Our target is a tail assembly chaperone from Corynebacterium, possibly just one domain of the full protein. The site is a mostly helical surface, where hydrophobic side chains lie among acidic ones next to a short loop. The binder is an antibody Fv, with a heavy and a light chain.

Target sequence: MSAKVFTWTINNGPKAGKTITLPADPVNKLGVGFHRRHRKDSPEEQMWAQVEALADDKNLDLIDTLWPDEFSEFMEAWQGGSMGESNESSES

Starting design: VH: QVQLKESGPGLVAPSQSLSITCTVSGFSRTIGIIHWVRQPPGKGLEWLGVILVNGMTYYNSALMSRLSINRDNSKSQVFLKLNSLQTDDTAIYYCARSLYPNPFVLQYWGQGTLVTVSA VL: DIQMTQSPASLSASVGETVTITCRASENIKNYLAWYQHKQGKSPQLLVYNANNLAEGVPSRFSGSGSGTQFSLKINSLQPEDFGSYYCQHLYSWEPTFGGGTKLEIK

This is the structural model for those sequences.
Amino acid sequence: MSAKVFTWTINNGPKAGKTITLPADPVNKLGVGFHRRHRKDSPEEQMWAQVEALADDKNLDLIDTLWPDEFSEFMEAWQGGSMGESNESSES
Amino acid sequence: QVQLKESGPGLVAPSQSLSITCTVSGFSRTIGIIHWVRQPPGKGLEWLGVILVNGMTYYNSALMSRLSINRDNSKSQVFLKLNSLQTDDTAIYYCARSLYPNPFVLQYWGQGTLVTVSA
Amino acid sequence: DIQMTQSPASLSASVGETVTITCRASENIKNYLAWYQHKQGKSPQLLVYNANNLAEGVPSRFSGSGSGTQFSLKINSLQPEDFGSYYCQHLYSWEPTFGGGTKLEIK
Repeated sequence: MSAKVFTWTINNGPKAGKTITLPADPVNKLGVGFHRRHRKDSPEEQMWAQVEALADDKNLDLIDTLWPDEFSEFMEAWQGGSMGESNESSES
Repeated sequence: QVQLKESGPGLVAPSQSLSITCTVSGFSRTIGIIHWVRQPPGKGLEWLGVILVNGMTYYNSALMSRLSINRDNSKSQVFLKLNSLQTDDTAIYYCARSLYPNPFVLQYWGQGTLVTVSA
Repeated sequence: DIQMTQSPASLSASVGETVTITCRASENIKNYLAWYQHKQGKSPQLLVYNANNLAEGVPSRFSGSGSGTQFSLKINSLQPEDFGSYYCQHLYSWEPTFGGGTKLEIK
């Protein structure tokens, strides 16, 4: 189980410079019950379910302001666990 | 600009293994979600599999016993391996990248590489 | 396993005509369907995602519609550059299969 925090400093748009803060490693942070309830969701539906389960209202409001390309980069970093505040499970 | 380029062997004998490399450029932090698709001569597109940003893979159920996909984020590369080749594995092989929020929508495509399986 | 049945397999039409290509899913896939154009010698190109959202840079003469099990791609005022093959793909499960394709030929 991860105690780490993922952070993303917004680069573009009206909230540039503000920081989105979420739990790192979203798949492991969510419990078995969550994954069971969403097991029949499409890939897109599962993605949004994870965002909405782990982001509070403040962070959802920030996420809602992201430009589409930045949202994609943010999601890749968060879901990949490779570049932010979270540790990687592989080497290093 | 995101760009993808496939590099493969061209000609391979039956019963051997195929290895194709997809090199992804133009991204800032990760190579993203990469899918593999092929098109046999005179036939339609066939989805082969996907590797997610966290390394999880999903495969076409008809091919999963012969197929593996791996990624190397340090090289910005994704690899397709198809074992026990048959002549009907002859196809143009593409890698494609999807973007959030639509993780299975194939927005960026490589130019494709022809692989011919022949004695 | 979700099967996608695409029709017609081939279609001939004149420049300026309106054509419709259909795709049927073997089960309810909600709106999770994409359309691609594939011209010989080129890479496939995304046209429509989630049934009716036009991809960036795609001309407005293309439109998608449908939900559930029945979907259509419509091309208004057909242009010479629209010649090629068209594929639907479901996005509903973790095995997103393609339809069999439609070859569009200009008369």

Every structure and outcome here is computed rather than measured, so a change in binding means a change in how a model rates the predicted interface. Numbering runs sequentially along each chain. Binder residues are labelled heavy or light, and the rest belong to the target.

At the start, the heavy CDR3 loop lies across two helical stretches of the target, one carrying Pro43, Glu44, Met47 and Trp48, the other Phe71, Met75 and Glu76. The light chain meets the target from Ser42 to Gln46. This design is our first running best.

We begin with heavy Pro103Leu, which outperforms the starting design in silico by a wide margin. The proline in this CDR3 position rested on Pro43 and Glu44, whereas the leucine reaches Met47. A flexible hydrophobic side chain is a natural partner for methionine, and removing the proline ring may also let the loop settle differently. Consistent with that, the backbone of heavy Tyr100 gains a hydrogen bond to Ser72, and light Tyr92 comes to lie against Ser42. Heavy Thr30 loses its packing on Glu76 and light Asn50 its hydrogen bond to Glu44, apparently an affordable price. We carry the leucine forward.

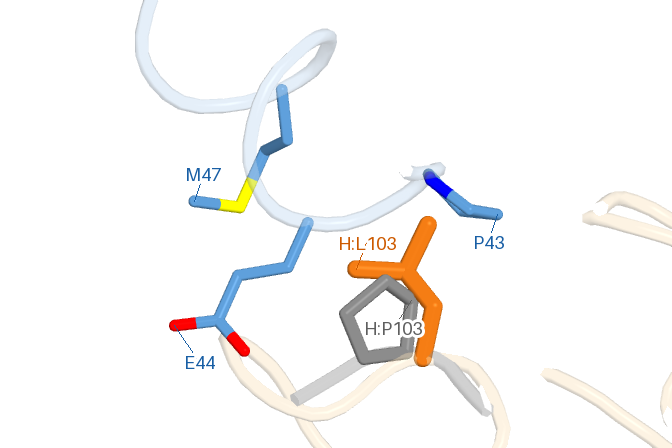
Heavy Pro103Leu beside target Pro43, Glu44 and Met47, with the old side chain in gray, the new one in orange and target residues in blue. Each close-up shows one of several predicted models, with close polar atoms joined by dashes; the text goes by what most predictions agree on, which may be fewer bonds.

Next comes heavy Val53Phe + heavy Tyr100Phe. In silico, this candidate badly underperforms the running best, and its pose shifts. Heavy Val53, in CDR2, sat against Glu76, Gln79 and Gly80, while the larger phenylalanine meets Met75 and Glu76. Heavy Tyr100 spanned Met47, Phe71, Ser72, Met75, Glu76 and Gln79, but its replacement lies on just Pro68 and Phe71, without the backbone bond to Ser72. Heavy Arg97 loses its salt bridge to Glu76, and heavy Pro101 leaves Met47 and Trp48. New contacts from heavy CDR1 evidently do not compensate. Either added bulk or the missing hydroxyl could be responsible, and neither edit is kept.

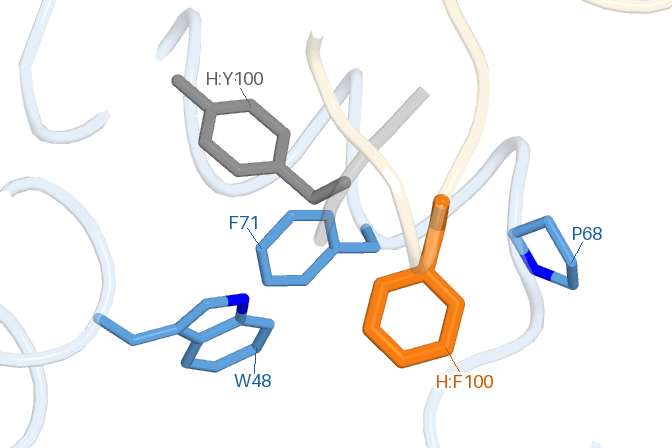
Heavy Tyr100Phe with target Trp48, Pro68 and Phe71, the old binder laid onto the new pose.

With heavy Leu99Tyr + heavy Phe104Val, the candidate outperforms the running best in silico. Both positions are in CDR3. The leucine only grazed Ser72 and Glu76, and the tyrosine now packs against Ser72. The valine keeps the phenylalanine's contact with Pro43, so a large ring seems unnecessary there. Heavy Pro101 also picks up Glu44. The loop may simply fit better with its bulk redistributed, though we cannot divide the credit. Both edits join the running best.

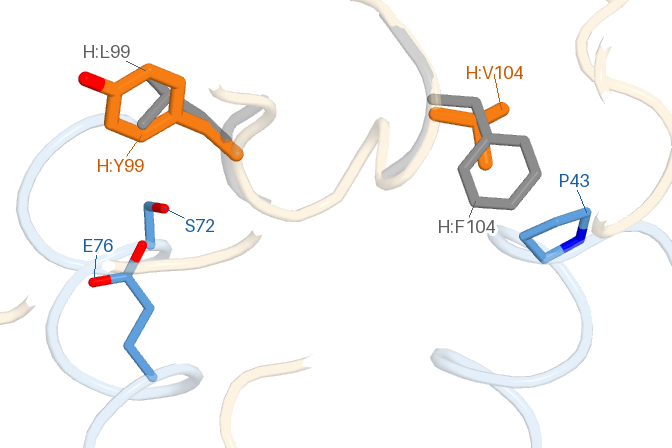
Heavy Leu99Tyr + heavy Phe104Val with target Pro43, Ser72 and Glu76.

Now take heavy Pro101Leu + light Leu91Ala, which underperforms by a long way in silico. The proline fitted against Glu44, Met47, Trp48 and Phe71, and the leucine only brushes the first three. Its neighbours suffer too: heavy Tyr99 leaves Ser72, and heavy Tyr100 gives up Met47 and its backbone bond to Ser72, while picking up Pro68. Light position 91, in that chain's CDR3, is marginal to Ser42 and Pro43 either way. The proline's rigidity plausibly holds the heavy loop in shape, although the smaller light residue could also remove internal support. We keep neither edit.

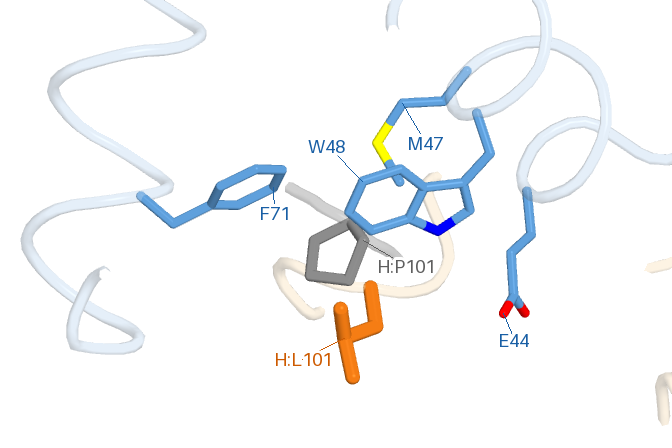
Heavy Pro101Leu with target Glu44, Met47, Trp48 and Phe71.

The pair heavy Tyr99Asn + light Tyr92Arg also falls far short of the running best in silico. The binder adopts a different pose. The small, polar asparagine loses the tyrosine's hold on Ser72 and merely skims Glu44. In light CDR3, the arginine abandons Ser42 to pack and form a salt bridge with Asp69. That is sensible local chemistry, but it belongs to a less favored arrangement overall, and the running best stands.

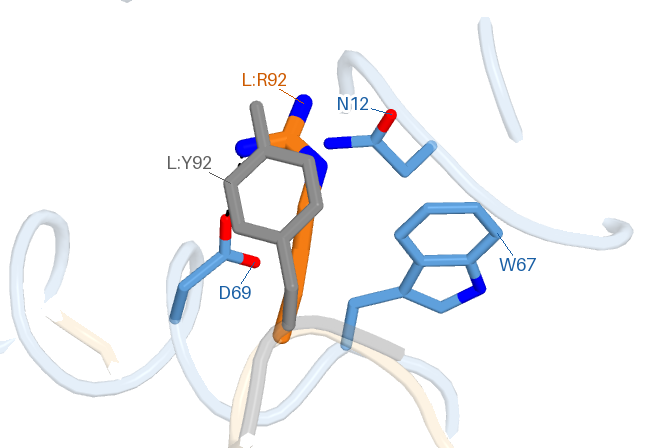
Light Tyr92Arg with target Asn12, Trp67 and Asp69, the old binder laid onto the new pose.

Then we have heavy Gln107His + light Tyr92Phe, and in silico it outperforms the running best. Heavy position 107, at the end of CDR3, makes no stable target contact before or after. The light phenylalanine trades the tyrosine's packing on Ser42 for glancing contact along Lys40 to Pro43, and heavy Pro101 loses Glu44. These contacts do not explain the gain. Both edits are carried forward.

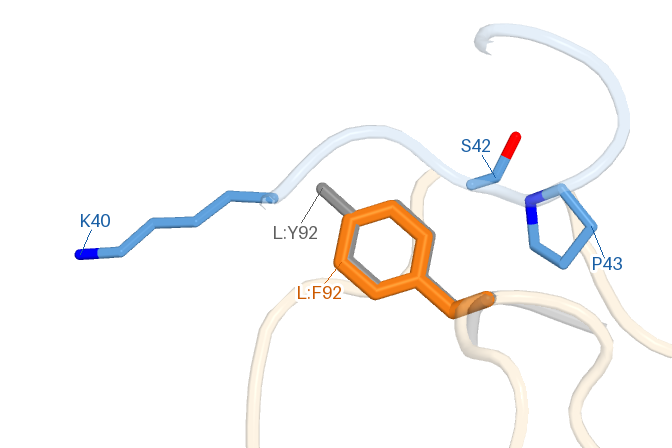
Light Tyr92Phe with target Lys40, Ser42 and Pro43.

For heavy Asn54Arg + light Leu91Ile, the result is severe underperformance in silico. The CDR2 asparagine sat loosely near Val27, Gln79 and Gly80. In a different pose, the arginine forms salt bridges with Asp57, Asp61 and Asp64 and leans on Leu60, while light position 91 moves from the fringe of Ser42 and Pro43 to that of Pro68 and Asp69. One reading is that an exposed positive charge draws the binder toward a competing acidic patch, though the isoleucine may contribute. Both are dropped.

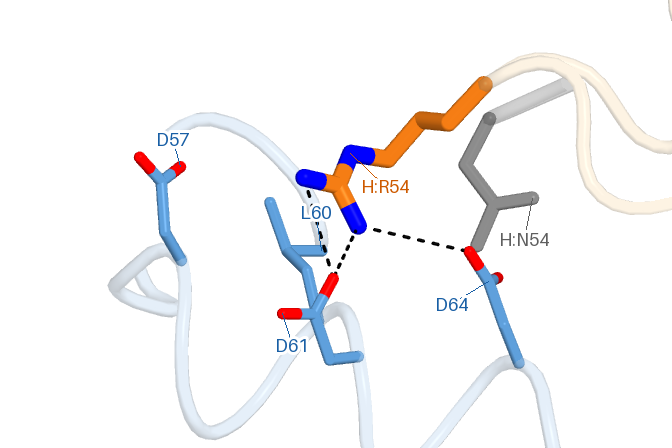
Heavy Asn54Arg with target Asp57, Leu60, Asp61 and Asp64, the old binder laid onto the new pose.

Consider heavy Tyr100Arg + light Ser93Gly. This candidate underperforms drastically in silico, and the model cannot place it on the target with any confidence. We therefore have no new contacts to read. The tyrosine covered Met47, Phe71, Ser72, Met75 and Glu76, whereas the light CDR3 serine scarcely reached Pro43. Putting a charge against that largely hydrophobic patch is the likelier problem, but glycine could also loosen the light loop. The running best is unchanged.

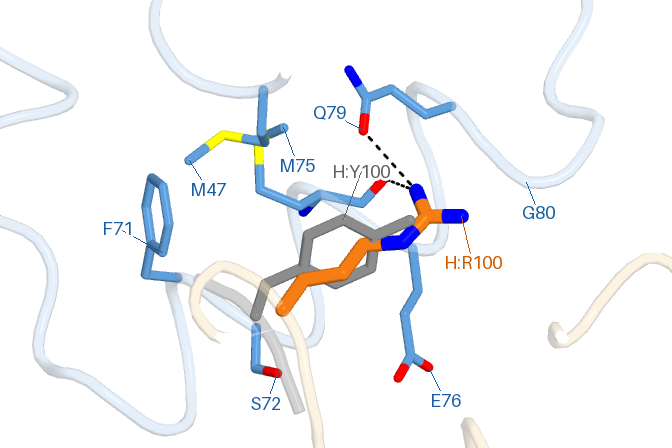
Heavy Tyr100Arg with target Met47, Phe71, Ser72, Met75 and Glu76.

The candidate heavy Asn102Thr + light Tyr32Ser underperforms in silico. The CDR3 asparagine made a hydrogen bond to Glu44, which the shorter threonine hardly reaches. Light Tyr32, in CDR1, lay along Ser42, Glu44 and Glu45 and hydrogen-bonded to Glu45, while the serine makes no lasting contact. Heavy Pro101 regains Glu44 and light Phe92 settles on Ser42, but shortening both side chains at this acidic edge seems to cost more. Neither edit stays.

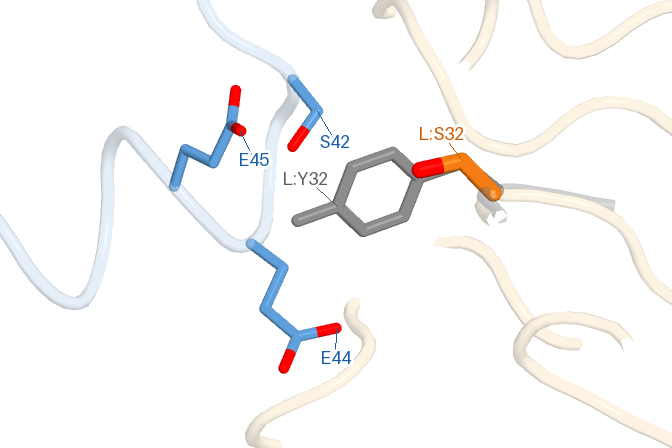
Light Tyr32Ser with target Ser42, Glu44 and Glu45.

Moving to heavy CDR1 and CDR2, heavy Thr30Glu + heavy Leu52Phe underperforms the running best in silico. The threonine hydrogen-bonded to Glu76. The glutamate loses that bond and remains only loosely in touch, as we might expect of like charges. Heavy position 52 has no consistent target contact with either side chain, although extra bulk could act within the antibody. Light Phe92 and light Trp94 gain packing on Ser42 and Gln46 respectively, yet the candidate is set aside.

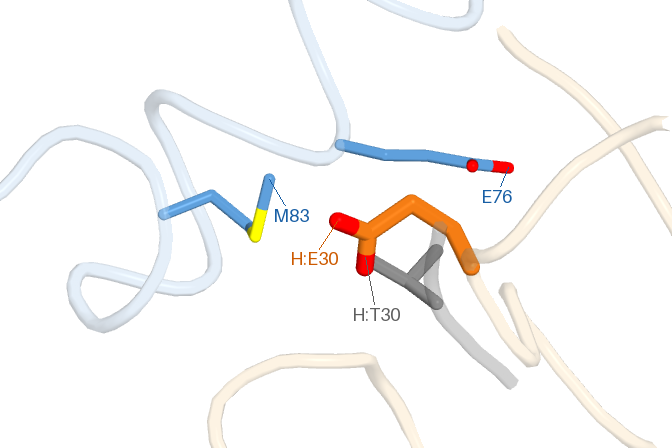
Heavy Thr30Glu with target Glu76 and Met83.

In silico, heavy Arg97Pro + heavy Tyr99Trp trails the running best as well. At the base of CDR3, the proline gives up the arginine's salt bridge with Glu76 and has no stable contact of its own. The tryptophan, despite its size, only grazes Ser72 and Glu76, where the tyrosine packed on Ser72. Heavy Asn102 also loses its bond to Glu44. Lost charge pairing and an altered loop shape are both plausible causes, and we retain the arginine and tyrosine.

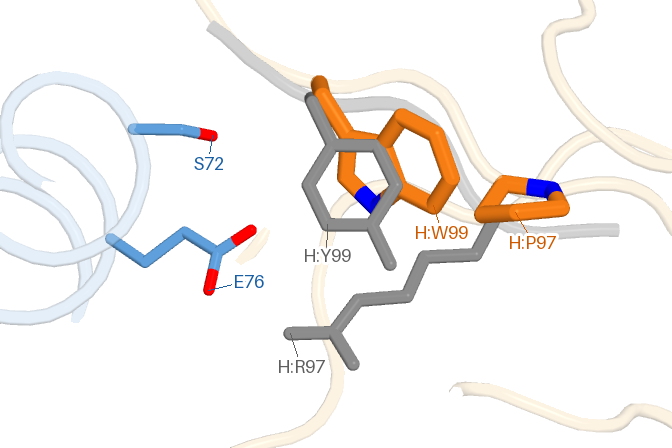
Heavy Arg97Pro + heavy Tyr99Trp with target Ser72 and Glu76.

Next is heavy Gly55Ile + heavy Tyr100Glu, which underperforms sharply in silico. Heavy position 55, in CDR2, stays clear of the target, though replacing glycine can strain a turn. The glutamate preserves the backbone bond to Ser72 and the contact with Met75, but loses Met47, Phe71 and Glu76. So the backbone bond alone seems insufficient, and an acid is probably a poor match for a hydrophobic patch bordered by Glu76. These edits are discarded.

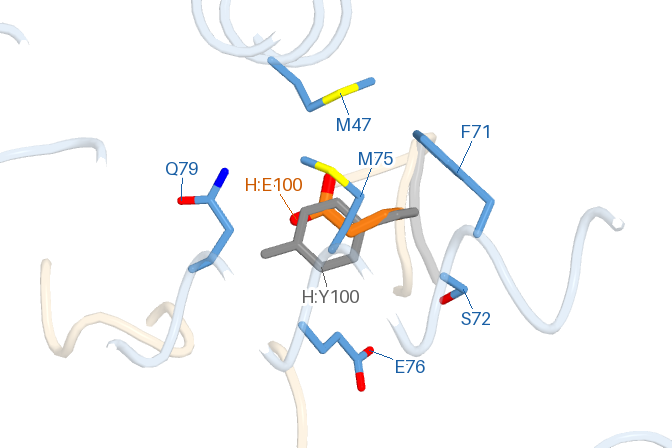
Heavy Tyr100Glu with target Met47, Phe71, Ser72, Met75, Glu76 and Gln79.

On its own, light Tyr32Glu performs about level with the running best in silico. The tyrosine's packing and its bond to Glu45 give way to a hydrogen bond with Ser42, and the new negative charge sits close to Glu44 and Glu45. Heavy Asn102 and light Asn50 lose their bonds to Glu44, and heavy Leu103 leaves Pro43, while heavy Pro101 gains Glu44. The contacts would suggest a penalty, so they do not account for the tie. This edge appears tolerant, which also warns us against blaming the earlier serine result simply on losing the ring. The tyrosine stays.

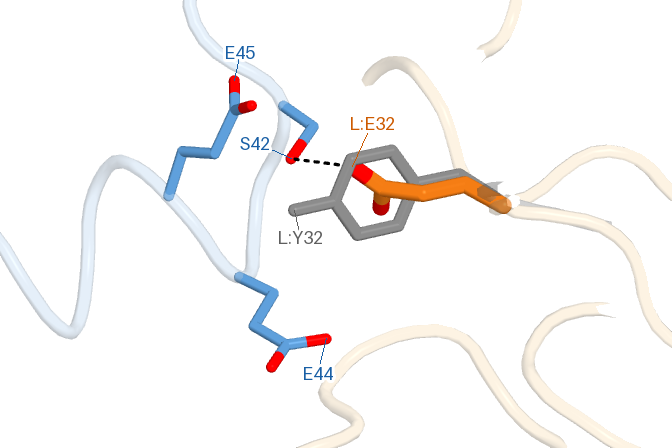
Light Tyr32Glu with target Ser42, Glu44 and Glu45.

Another single edit, heavy Leu103Trp, greatly underperforms the running best in silico. The leucine here contacts both Pro43 and Met47, and the tryptophan keeps only Met47. We just saw the Pro43 contact lost without a penalty, so that alone is an unlikely explanation. More probably the broad, rigid ring fits poorly where leucine can adapt. With proline also less favored, this position seems to need a particular size and shape, and we keep leucine.

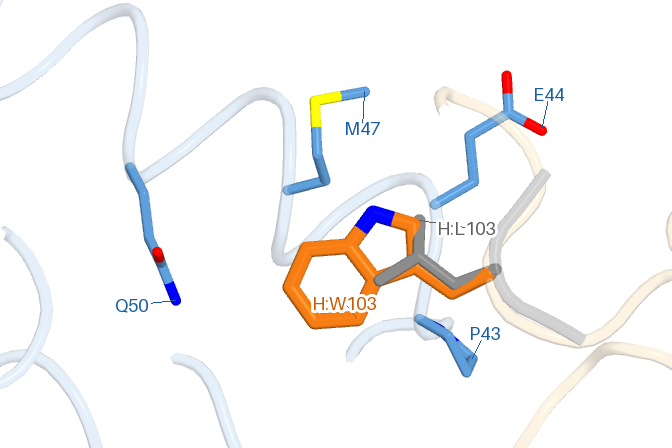
Heavy Leu103Trp with target Pro43, Glu44, Met47 and Gln50.

Restoring a hydroxyl with light Phe92Tyr leaves performance in silico essentially unchanged. The phenylalanine skims Lys40 to Pro43, and the tyrosine skims Asp41 to Pro43. Either ring seems acceptable, which suggests that the earlier paired gain owed more to heavy His107, perhaps through an indirect effect on the loop. The phenylalanine remains.

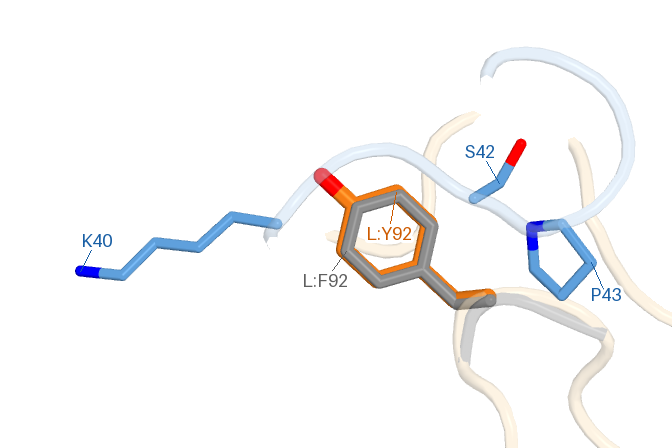
Light Phe92Tyr with target Lys40, Ser42 and Pro43.

The overall best is therefore heavy Leu99Tyr + heavy Pro103Leu + heavy Phe104Val + heavy Gln107His + light Tyr92Phe. It far outperforms the starting design in silico, with a confidently predicted interface.

Final design: VH: QVQLKESGPGLVAPSQSLSITCTVSGFSRTIGIIHWVRQPPGKGLEWLGVILVNGMTYYNSALMSRLSINRDNSKSQVFLKLNSLQTDDTAIYYCARSYYPNLVVLHYWGQGTLVTVSA VL: DIQMTQSPASLSASVGETVTITCRASENIKNYLAWYQHKQGKSPQLLVYNANNLAEGVPSRFSGSGSGTQFSLKINSLQPEDFGSYYCQHLFSWEPTFGGGTKLEIK

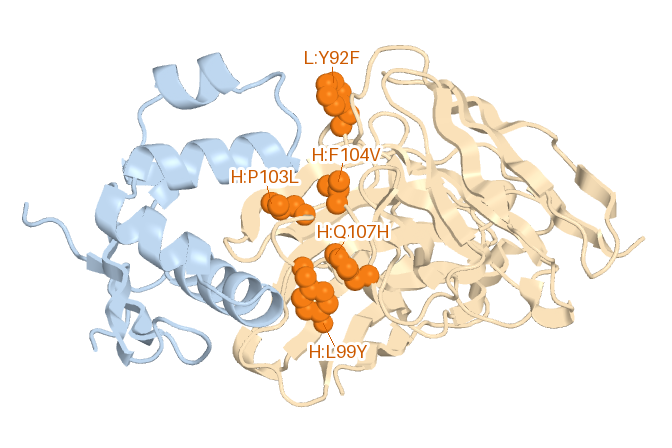
The whole final complex, with the target in pale blue, the binder in pale orange and the side chains that differ from the start as orange spheres.

So what does this target want? The predictions favor a heavy CDR3 that fits closely over Met47, Trp48, Phe71 and Met75, with tyrosine at heavy 100, proline at heavy 101 and a medium-sized aliphatic leucine at heavy 103. Beside them, they favor tyrosine at heavy 99 against Ser72, a compact valine at heavy 104 against Pro43, and histidine at heavy 107 for reasons the contacts leave open. Only the preference at heavy 103 rests directly on single edits.

Around that core, the favored design answers the target's acids with positive charges and hydrogen-bond donors. Heavy Arg97 and heavy Thr30 meet Glu76, heavy Asn102 and light Asn50 meet Glu44, and light Lys30 and light Tyr32 meet Glu45, while light Trp94 engages Pro43 and Gln46. There is some latitude, since light 32 accepts glutamate and light 92 takes either phenylalanine or tyrosine.

The predictions argue against tryptophan at heavy 103 and, on the evidence of paired edits, against replacing heavy Tyr100 or heavy Pro101, removing the partners of Glu76, or adding peripheral arginines that can find other acidic patches. Above all, they favor preserving the fit of the central loop over gaining a salt bridge elsewhere.